# An Antibody Interface with an OmpR/PhoB-Type Domain

The target was an OmpR/PhoB-type domain-containing protein from Flavobacteriia, possibly a single domain of it. The binder was an antibody Fv, numbered sequentially along each chain.

Target sequence: MPKKEFELLSLLSSKPDKVFKREKIMEKVWGEKVIVGDRTIDVHIRKLREKIGDKYFKTIKGVGYKFIIEE

Starting heavy and light chains: VH: EVQLQESGPSLVKPSQTLSLTCSVTGVSITSVSQNWIRKFPGNKFEYMGYITDDGNLNYNPSLKSRISFTRDTSKNQFYLKLNSVTTEDTATYYCAIRRVRIWGAGTTVTVSS VL: DVVMTQSPVSLPVSLGDQASISCRSSQSFVLKVLLLLHHWFLQKPGQSPKLLIYKLSNRASGVPDRFSGSGSGTDFTFKISRVEAEDLGVYFCFQNMFLPYTFGGGTKLEIK

Predicted complex (target, then binder):
């Protein structure tokens, strides 16, 4: 698993059911000093879904993402 | 009470399409994942894939393009089609929901001439 | 694919014995929360699989407290503190962390 995918997974899974805003995700995983495109998070979420499963990563439209264990 | 029941043929000829139905009572399939699992002779399980609560599909790569899942939310049913079957597809087929926490009784399918 | 290797393949016991079943993953569940994606099933002859332990260590509804599960990293353990006749059958571990999801090969619990 690539380093940034692991860091994203680690962040979201650290507090299941918590909505992490896109700005917070960018800060925690890529840092304040790194400039990346708007959709960098979305690409990494897609890769995580392919490896782990769709149901664990909920998109909160216009806000960010959360990790869920239960249905 | 949540219950699942598989239905379909018990015998399918090689090269035909296997079609199975899972009927669900006690919960809406729109609120849970739908899953298909089969057990071969000799205690080997294979997870075949899932449908998410909102309808996204995932198939085990071992089944490649032979498999398809559909569902009918108005009947609270979901379906398995497996194309071009061979005798190696002989197994007991199970449906499951809430990931794989609740299982149907299973239906044994024999692929034979 | 992640291989789940169960040991032993067959576990003969006397009623009242302790039983211990190992399940080893070919990939590590490095994050503690991801260990919750490991489960144990029992299949008795002529029946469908029944969930016994979900999310690593939680007993499913109606499962007696003599059943327990634990694990870390690649190593998962299922225990029965005192085996009863109703416990006989084949035990399977299952992981739903890495696609495709996989089962262990099974451990048959049987009377000596």
């Amino acid at each position: 698993m690539p380093k940034k995918e692991f860091e994203l997974l680690s962040l979201l899974s650290s507090k299941p059911d918590k909505v992490f805003k896109r700005e917070k995700i960018m800060e925690k995983v890529w840092g304040e000093k790194v400039i990346v495109g708007d959709r960098t998070i979305d690409v990494h979420i897609r890769k995580l879904r392919e490896k782990i499963g769709d149901k664990y990563f909920k998109t909160i439209k216009g806000v960010g993402y959360k990790f869920i264990i239960e249905e | 009470e949540v219950q699942l029941q598989e239905s379909g043929p018990s015998l399918v000829k090689p090269s035909q399409t296997l079609s199975l139905t899972c009927s669900v009572t006690g919960v809406s399939i729109t609120s849970v994942s739908q899953n298909w699992i089969r057990k071969f002779p000799g205690n080997k399980f294979e997870y075949m894939g899932y449908i998410t609560d909102d309808g996204n599909l995932n198939y085990n790569p071992s089944l490649k393009s032979r498999i398809s899942f559909t569902r009918d939310t108005s009947k609270n049913q979901f379906y398995l089609k497996l194309n071009s079957v061979t005798t190696e597809d002989t197994a007991t087929y199970y449906c499951a929901i809430r990931r794989v926490r609740i299982w149907g009784a299973g239906t044994t399918v024999t692929v034979s001439s | 694919d992640v291989v789940m290797t169960q040991s032993p393949v067959s576990l003969p016991v006397s009623l009242g014995d302790q039983a211990s079943i190992s399940c080893r993953s070919s990939q590590s569940f490095v994050l503690k929360v991801l260990l919750l994606l490991h489960h144990w099933f029992l299949q008795k002859p002529g029946q469908s699989p029944k969930l016994l332990i979900y999310k690593l260590s939680n007993r499913a509804s109606g499962v007696p407290d003599r059943f327990s599960g634990s694990g870390s990293g690649t190593d998962f353990t299922f225990k029965i503190s005192r085996v009863e006749a109703e416990d006989l059958g084949v035990y399977f571990c299952f992981q739903n962390m890495f696609l495709p999801y996989t089962f262990g090969g099974g451990t048959k619990l049987e009377i000596k």

The site on the target comprised a largely nonpolar patch around Phe6 and Leu9, a charge-rich stretch from Arg49 to Tyr56, and an acidic tail ending in Glu70 and Glu71. All structures were predicted and all binding outcomes inferred from them, with nothing measured.

## The acidic tail and the light-chain loops

In round 1, heavy Ser33→Asp + light Tyr101→Leu was predicted to bind worse than the starting design. Aspartate kept the backbone hydrogen bond to target Glu71 but exchanged serine's side-chain bond for a close approach of negative charges. Leucine lost tyrosine's hydrogen bond to the target Ile52 backbone. Either change could have been responsible, and new contacts from heavy Arg99 did not compensate.

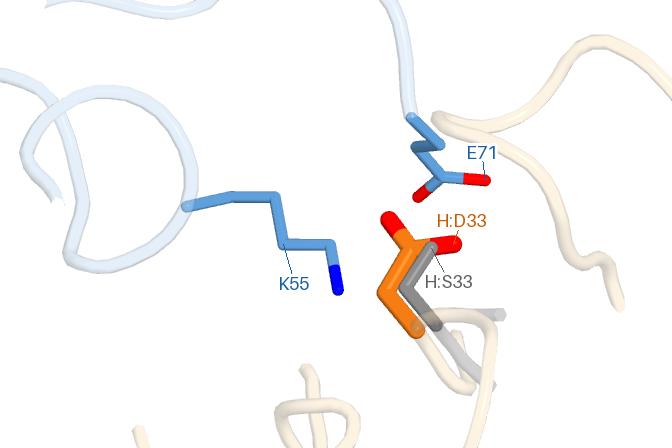
Heavy Ser33→Asp is shown with target Lys55 and Glu71, the old side chain in gray, the new in orange and target residues in blue. Only one of the repeated predictions is pictured each time, with dashes for its possible hydrogen bonds; the description keeps to bonds found in a majority of the models.

Round 2, light Leu31→Phe in CDR-L1, underperformed in silico. Both side chains lay against target Phe6, Leu9 and Ser10, so the contacts did not explain the loss. The rigid ring may have fitted less comfortably.

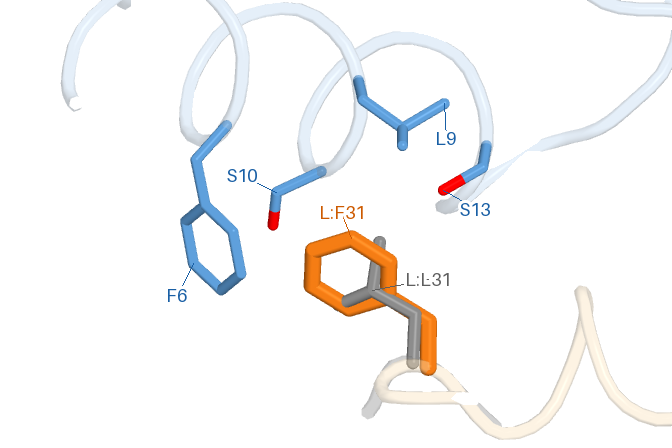
Light Leu31→Phe is shown with target Phe6, Leu9, Ser10 and Ser13.

Heavy Asn56→His left predicted binding about the same in round 3. Either residue at this CDR-H2 position only grazed target Asp54, suggesting a peripheral role. Asparagine stayed.

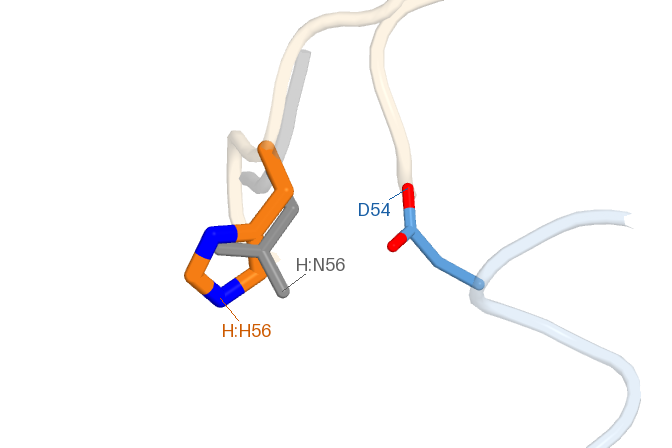
Heavy Asn56→His is shown with target Asp54.

In round 4, light Tyr101→Arg in CDR-L3 was disfavored by the calculation. Arginine preserved the hydrogen bond to the target Ile52 backbone and added packing and a hydrogen bond with target Tyr56, while light Val33 lost touch with target Ile69. The backbone bond was evidently insufficient, perhaps because a flexible, charged side chain was costly to bury here.

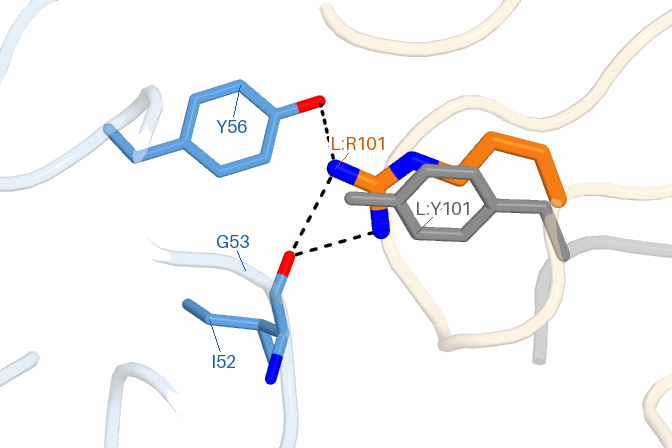
Light Tyr101→Arg is shown with target Ile52, Gly53 and Tyr56.

Light Tyr101→Phe, in round 5, was expected to reduce affinity. Lacking the hydroxyl, the ring lost the hydrogen bond and merely brushed target Ile52 and Tyr56. Light Val33 again parted from target Ile69. Together, the variants suggested that this position needed both a ring and a hydrogen-bond donor.

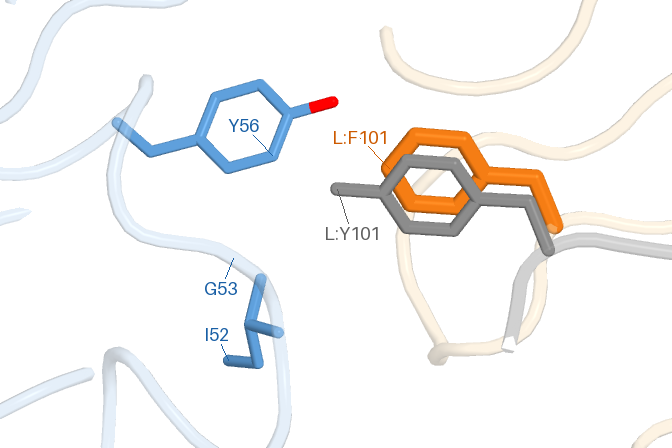
Light Tyr101→Phe is shown with target Ile52, Gly53 and Tyr56.

Round 6, light Leu31→Glu, made little difference in silico. Glutamate gave up target Phe6 and Leu9 but stayed against Ser10 and hydrogen-bonded to it. Meanwhile, target Lys55 gained packing from light Tyr101 and lost its salt bridge to heavy Asp53. Gains and losses may have balanced, and the starting sequence remained the working design.

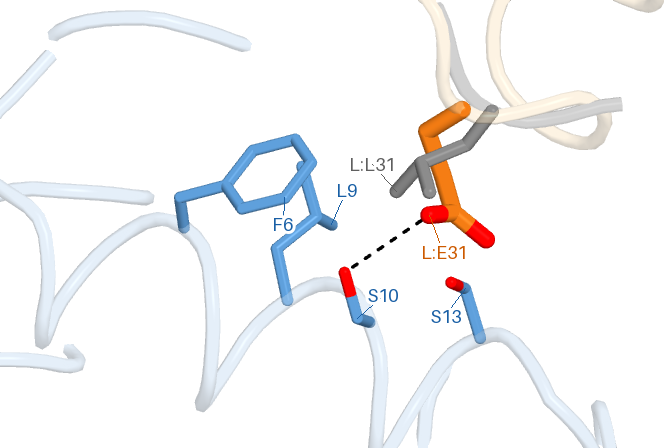
Light Leu31→Glu is shown with target Phe6, Leu9, Ser10 and Ser13.

## Around the target's acidic side chains

In round 7, heavy Val32→Lys in CDR-H1 was predicted to boost binding, and it entered the working design. Neither residue made more than glancing contact with target Glu71, so direct contacts offered no explanation. Longer-range attraction between lysine and the acidic tail was one possibility.

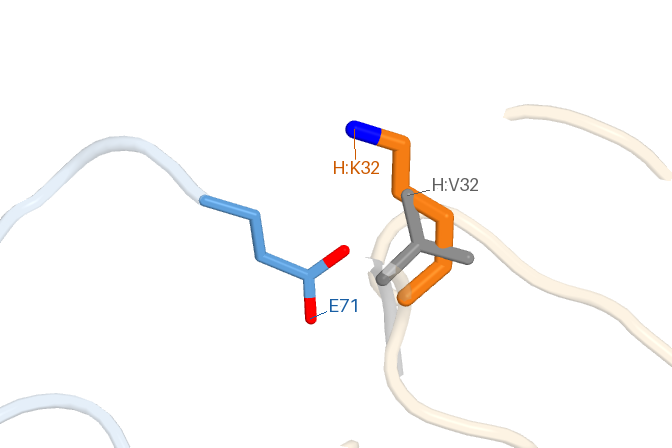
Heavy Val32→Lys is shown with target Glu71.

Heavy Thr52→Arg in CDR-H2 was predicted to bind far worse in round 8. Threonine had rested against target Lys55. Arginine kept that contact and added packing, a salt bridge and a backbone hydrogen bond at target Asp54, but it also approached target Arg49. Repulsion between the arginines may have outweighed the gains in this setting.

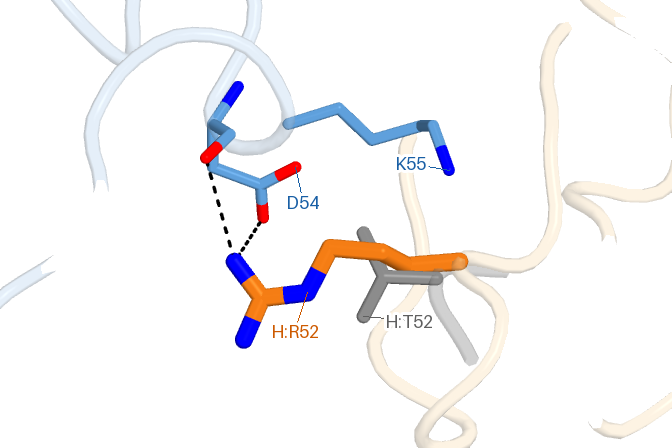
Heavy Thr52→Arg is shown with target Asp54 and Lys55.

Round 9, light Leu37→Thr + light Lys55→Ser, was strongly disfavored by the calculation. Threonine still met target Tyr56, though with a smaller, more polar side chain. In CDR-L2, serine lost lysine's packing and salt bridge with target Glu70, and light Leu34 also separated from target Leu9. The missing salt bridge was a plausible cause, but neither replacement was tested alone.

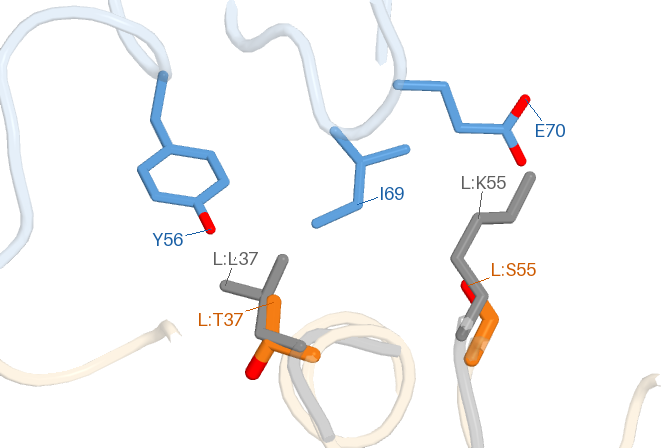
Light Leu37→Thr + light Lys55→Ser is shown with target Tyr56, Ile69 and Glu70.

## The first helix and the region around target Lys55

Light Val33→Ile outperformed the working design in silico in round 10 and was kept. Valine had by then been touching only target Ser13. Isoleucine also reached target Ile69, which light Leu36 ceased to contact. Its extra carbon probably filled the space between helix and tail more fully.

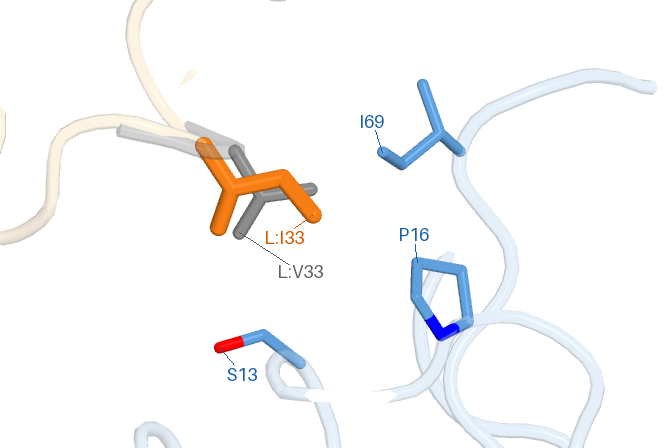
Light Val33→Ile is shown with target Ser13, Pro16 and Ile69.

In round 11, heavy Arg98→Ser + light Asn96→Glu was expected to enhance affinity, and both replacements were carried forward. Glutamate retained the backbone hydrogen bond to target Tyr56 and traded asparagine's side-chain bond for packing and a salt bridge with target Lys55. Heavy Tyr50 and light Tyr101 also closed against that lysine.

In CDR-H3, serine lost arginine's backbone hydrogen bond to target Glu71, while heavy Arg99 lost its bond to the target Lys55 backbone and its packing with target Tyr56. The new charge pair may have outweighed these losses, although the benefit could not be assigned to either replacement.

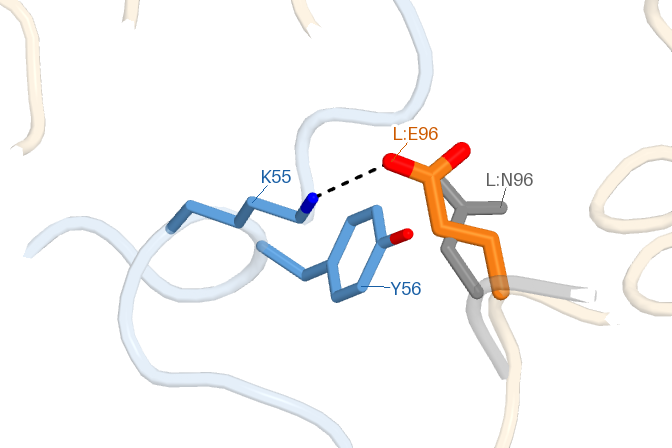
Light Asn96→Glu is shown with target Lys55 and Tyr56.

Heavy Arg101→Trp + light Leu34→Ile was predicted to diminish binding sharply in round 12. Neither residue at heavy position 101 made lasting contact with the target. Isoleucine, which branches nearer the backbone than leucine, kept target Leu9 but lost Phe67. At the target's tail, heavy Ser33 lost its backbone bond to Glu71, and light Lys55 its packing with Glu70. Poorer nonpolar fit, an indirect effect of tryptophan, or both could have contributed.

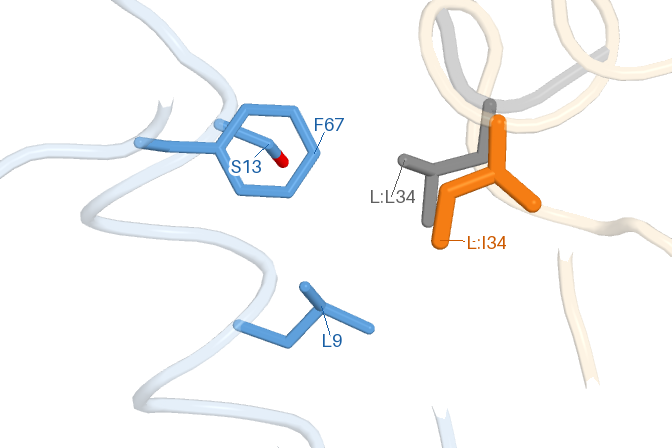
Light Leu34→Ile is shown with target Leu9, Ser13 and Phe67.

Round 13 repeated heavy Thr52→Arg on the updated working design, and predicted binding was essentially unchanged. Arginine engaged target Asp54 and Lys55 as before, now without approaching Arg49. This fitted the repulsion proposed for round 8 and suggested that the replacement's effect depended on its surroundings. Threonine was retained.

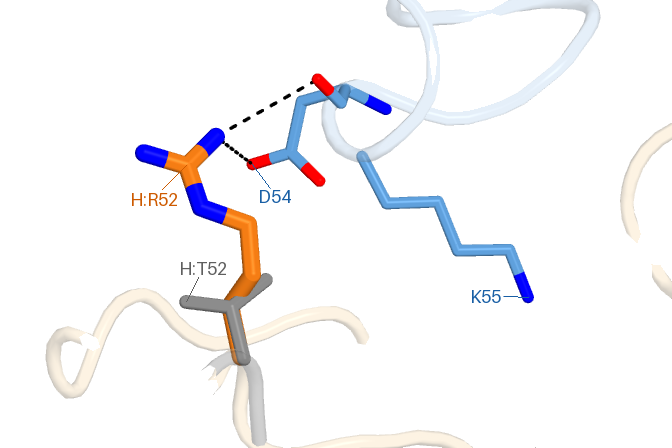
Heavy Thr52→Arg is shown with target Asp54 and Lys55.

## The light chain around target Ile52

In round 14, light Lys32→Pro + light Met97→Leu was neutral in the calculation and was not adopted. Neither lysine nor proline engaged the target steadily, while leucine lay against target Ile52 as methionine had. Either nonpolar side chain apparently served there.

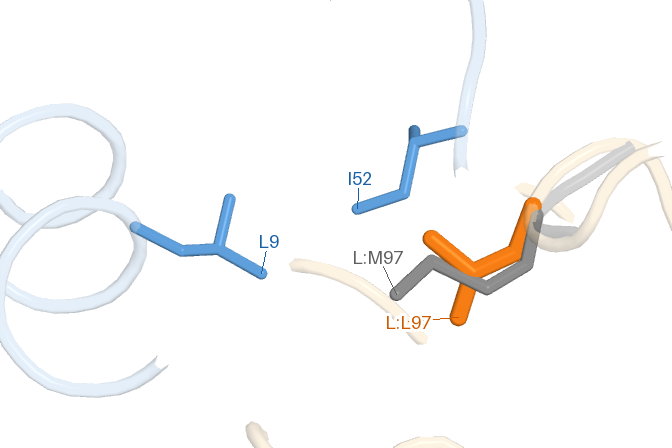
Light Met97→Leu is shown with target Leu9 and Ile52.

Light Leu34→Val + light Leu99→Ile underperformed in silico in round 15. The shorter valine lost both target Leu9 and Phe67. Isoleucine preserved the main-chain hydrogen bond to target Lys51 and packing with Lys51 and Ile52, but lost Gly53. As in round 12, leucine's reach at light position 34 seemed useful, though neither round isolated it.

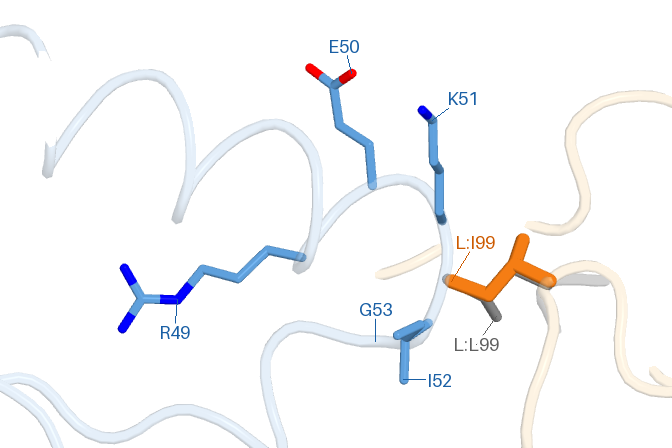
Light Leu99→Ile is shown with target Arg49 through Gly53.

Round 16, light Phe98→Tyr, was predicted to bind about equally well and was not kept. Both rings only skimmed target Lys51, and the added hydroxyl found no steady partner on the target.

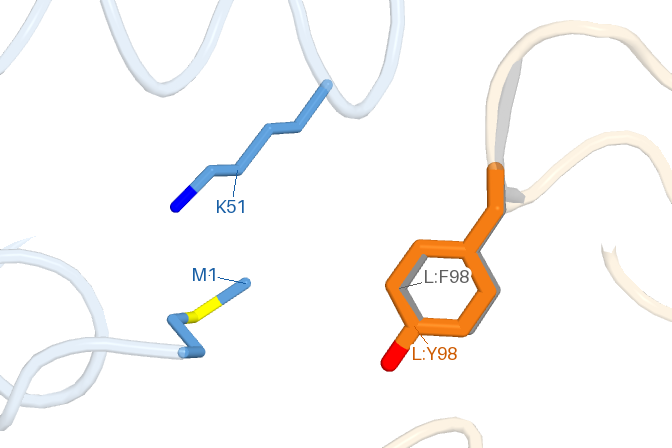
Light Phe98→Tyr is shown with target Met1 and Lys51.

## The whole interface

The best design combined heavy Val32→Lys + heavy Arg98→Ser + light Val33→Ile + light Asn96→Glu and was predicted to bind far better than the start. In its confidently modelled interface, light Ile33 lay against target Ser13 and Pro16, so the earlier Ile69 contact was an uncertain explanation for that replacement's benefit.

Final heavy and light chains: VH: EVQLQESGPSLVKPSQTLSLTCSVTGVSITSKSQNWIRKFPGNKFEYMGYITDDGNLNYNPSLKSRISFTRDTSKNQFYLKLNSVTTEDTATYYCAISRVRIWGAGTTVTVSS VL: DVVMTQSPVSLPVSLGDQASISCRSSQSFVLKILLLLHHWFLQKPGQSPKLLIYKLSNRASGVPDRFSGSGSGTDFTFKISRVEAEDLGVYFCFQEMFLPYTFGGGTKLEIK

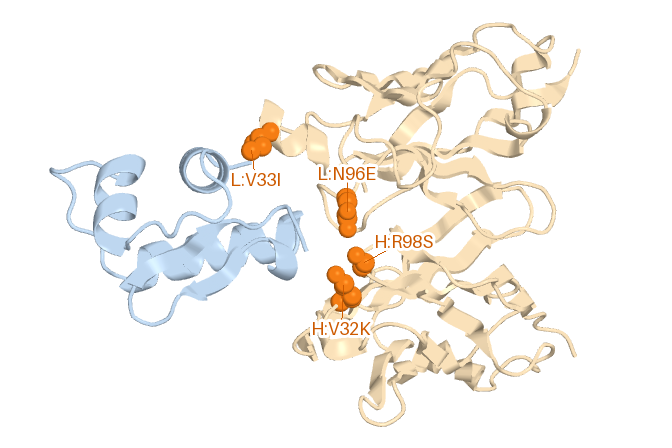
The final complex is shown with the target in pale blue, the binder in pale orange and side chains changed from the start as orange spheres.

On the target's first helix and nearby Phe67, the predictions favored aliphatic side chains: light Val30, Leu31, Ile33 and Leu34, although position 31 tolerated glutamate. Along target Lys51 to Tyr56, they favored packing combined with polar bonds. Light Leu99 and Tyr101 bonded to the target backbone, heavy Tyr50 engaged Asp54, light Glu96 paired with Lys55, and light Leu37 rested against Tyr56. At the acidic tail, they favored donors and positive charge, with heavy Ser33 and Arg99 at target Glu71, heavy Lys32 nearby, and light Lys55 at target Glu70.

The calculations argued against phenylalanine at light 31 and against the tested substitutes for light Tyr101, while arginine at heavy 52 was neutral at best. Less certainly, because the evidence came from paired replacements, they disfavored an acid at heavy 33, tryptophan at heavy 101, loss of the light Lys55 salt bridge, and β-branched residues in place of the leucines at light 34, 37 and 99.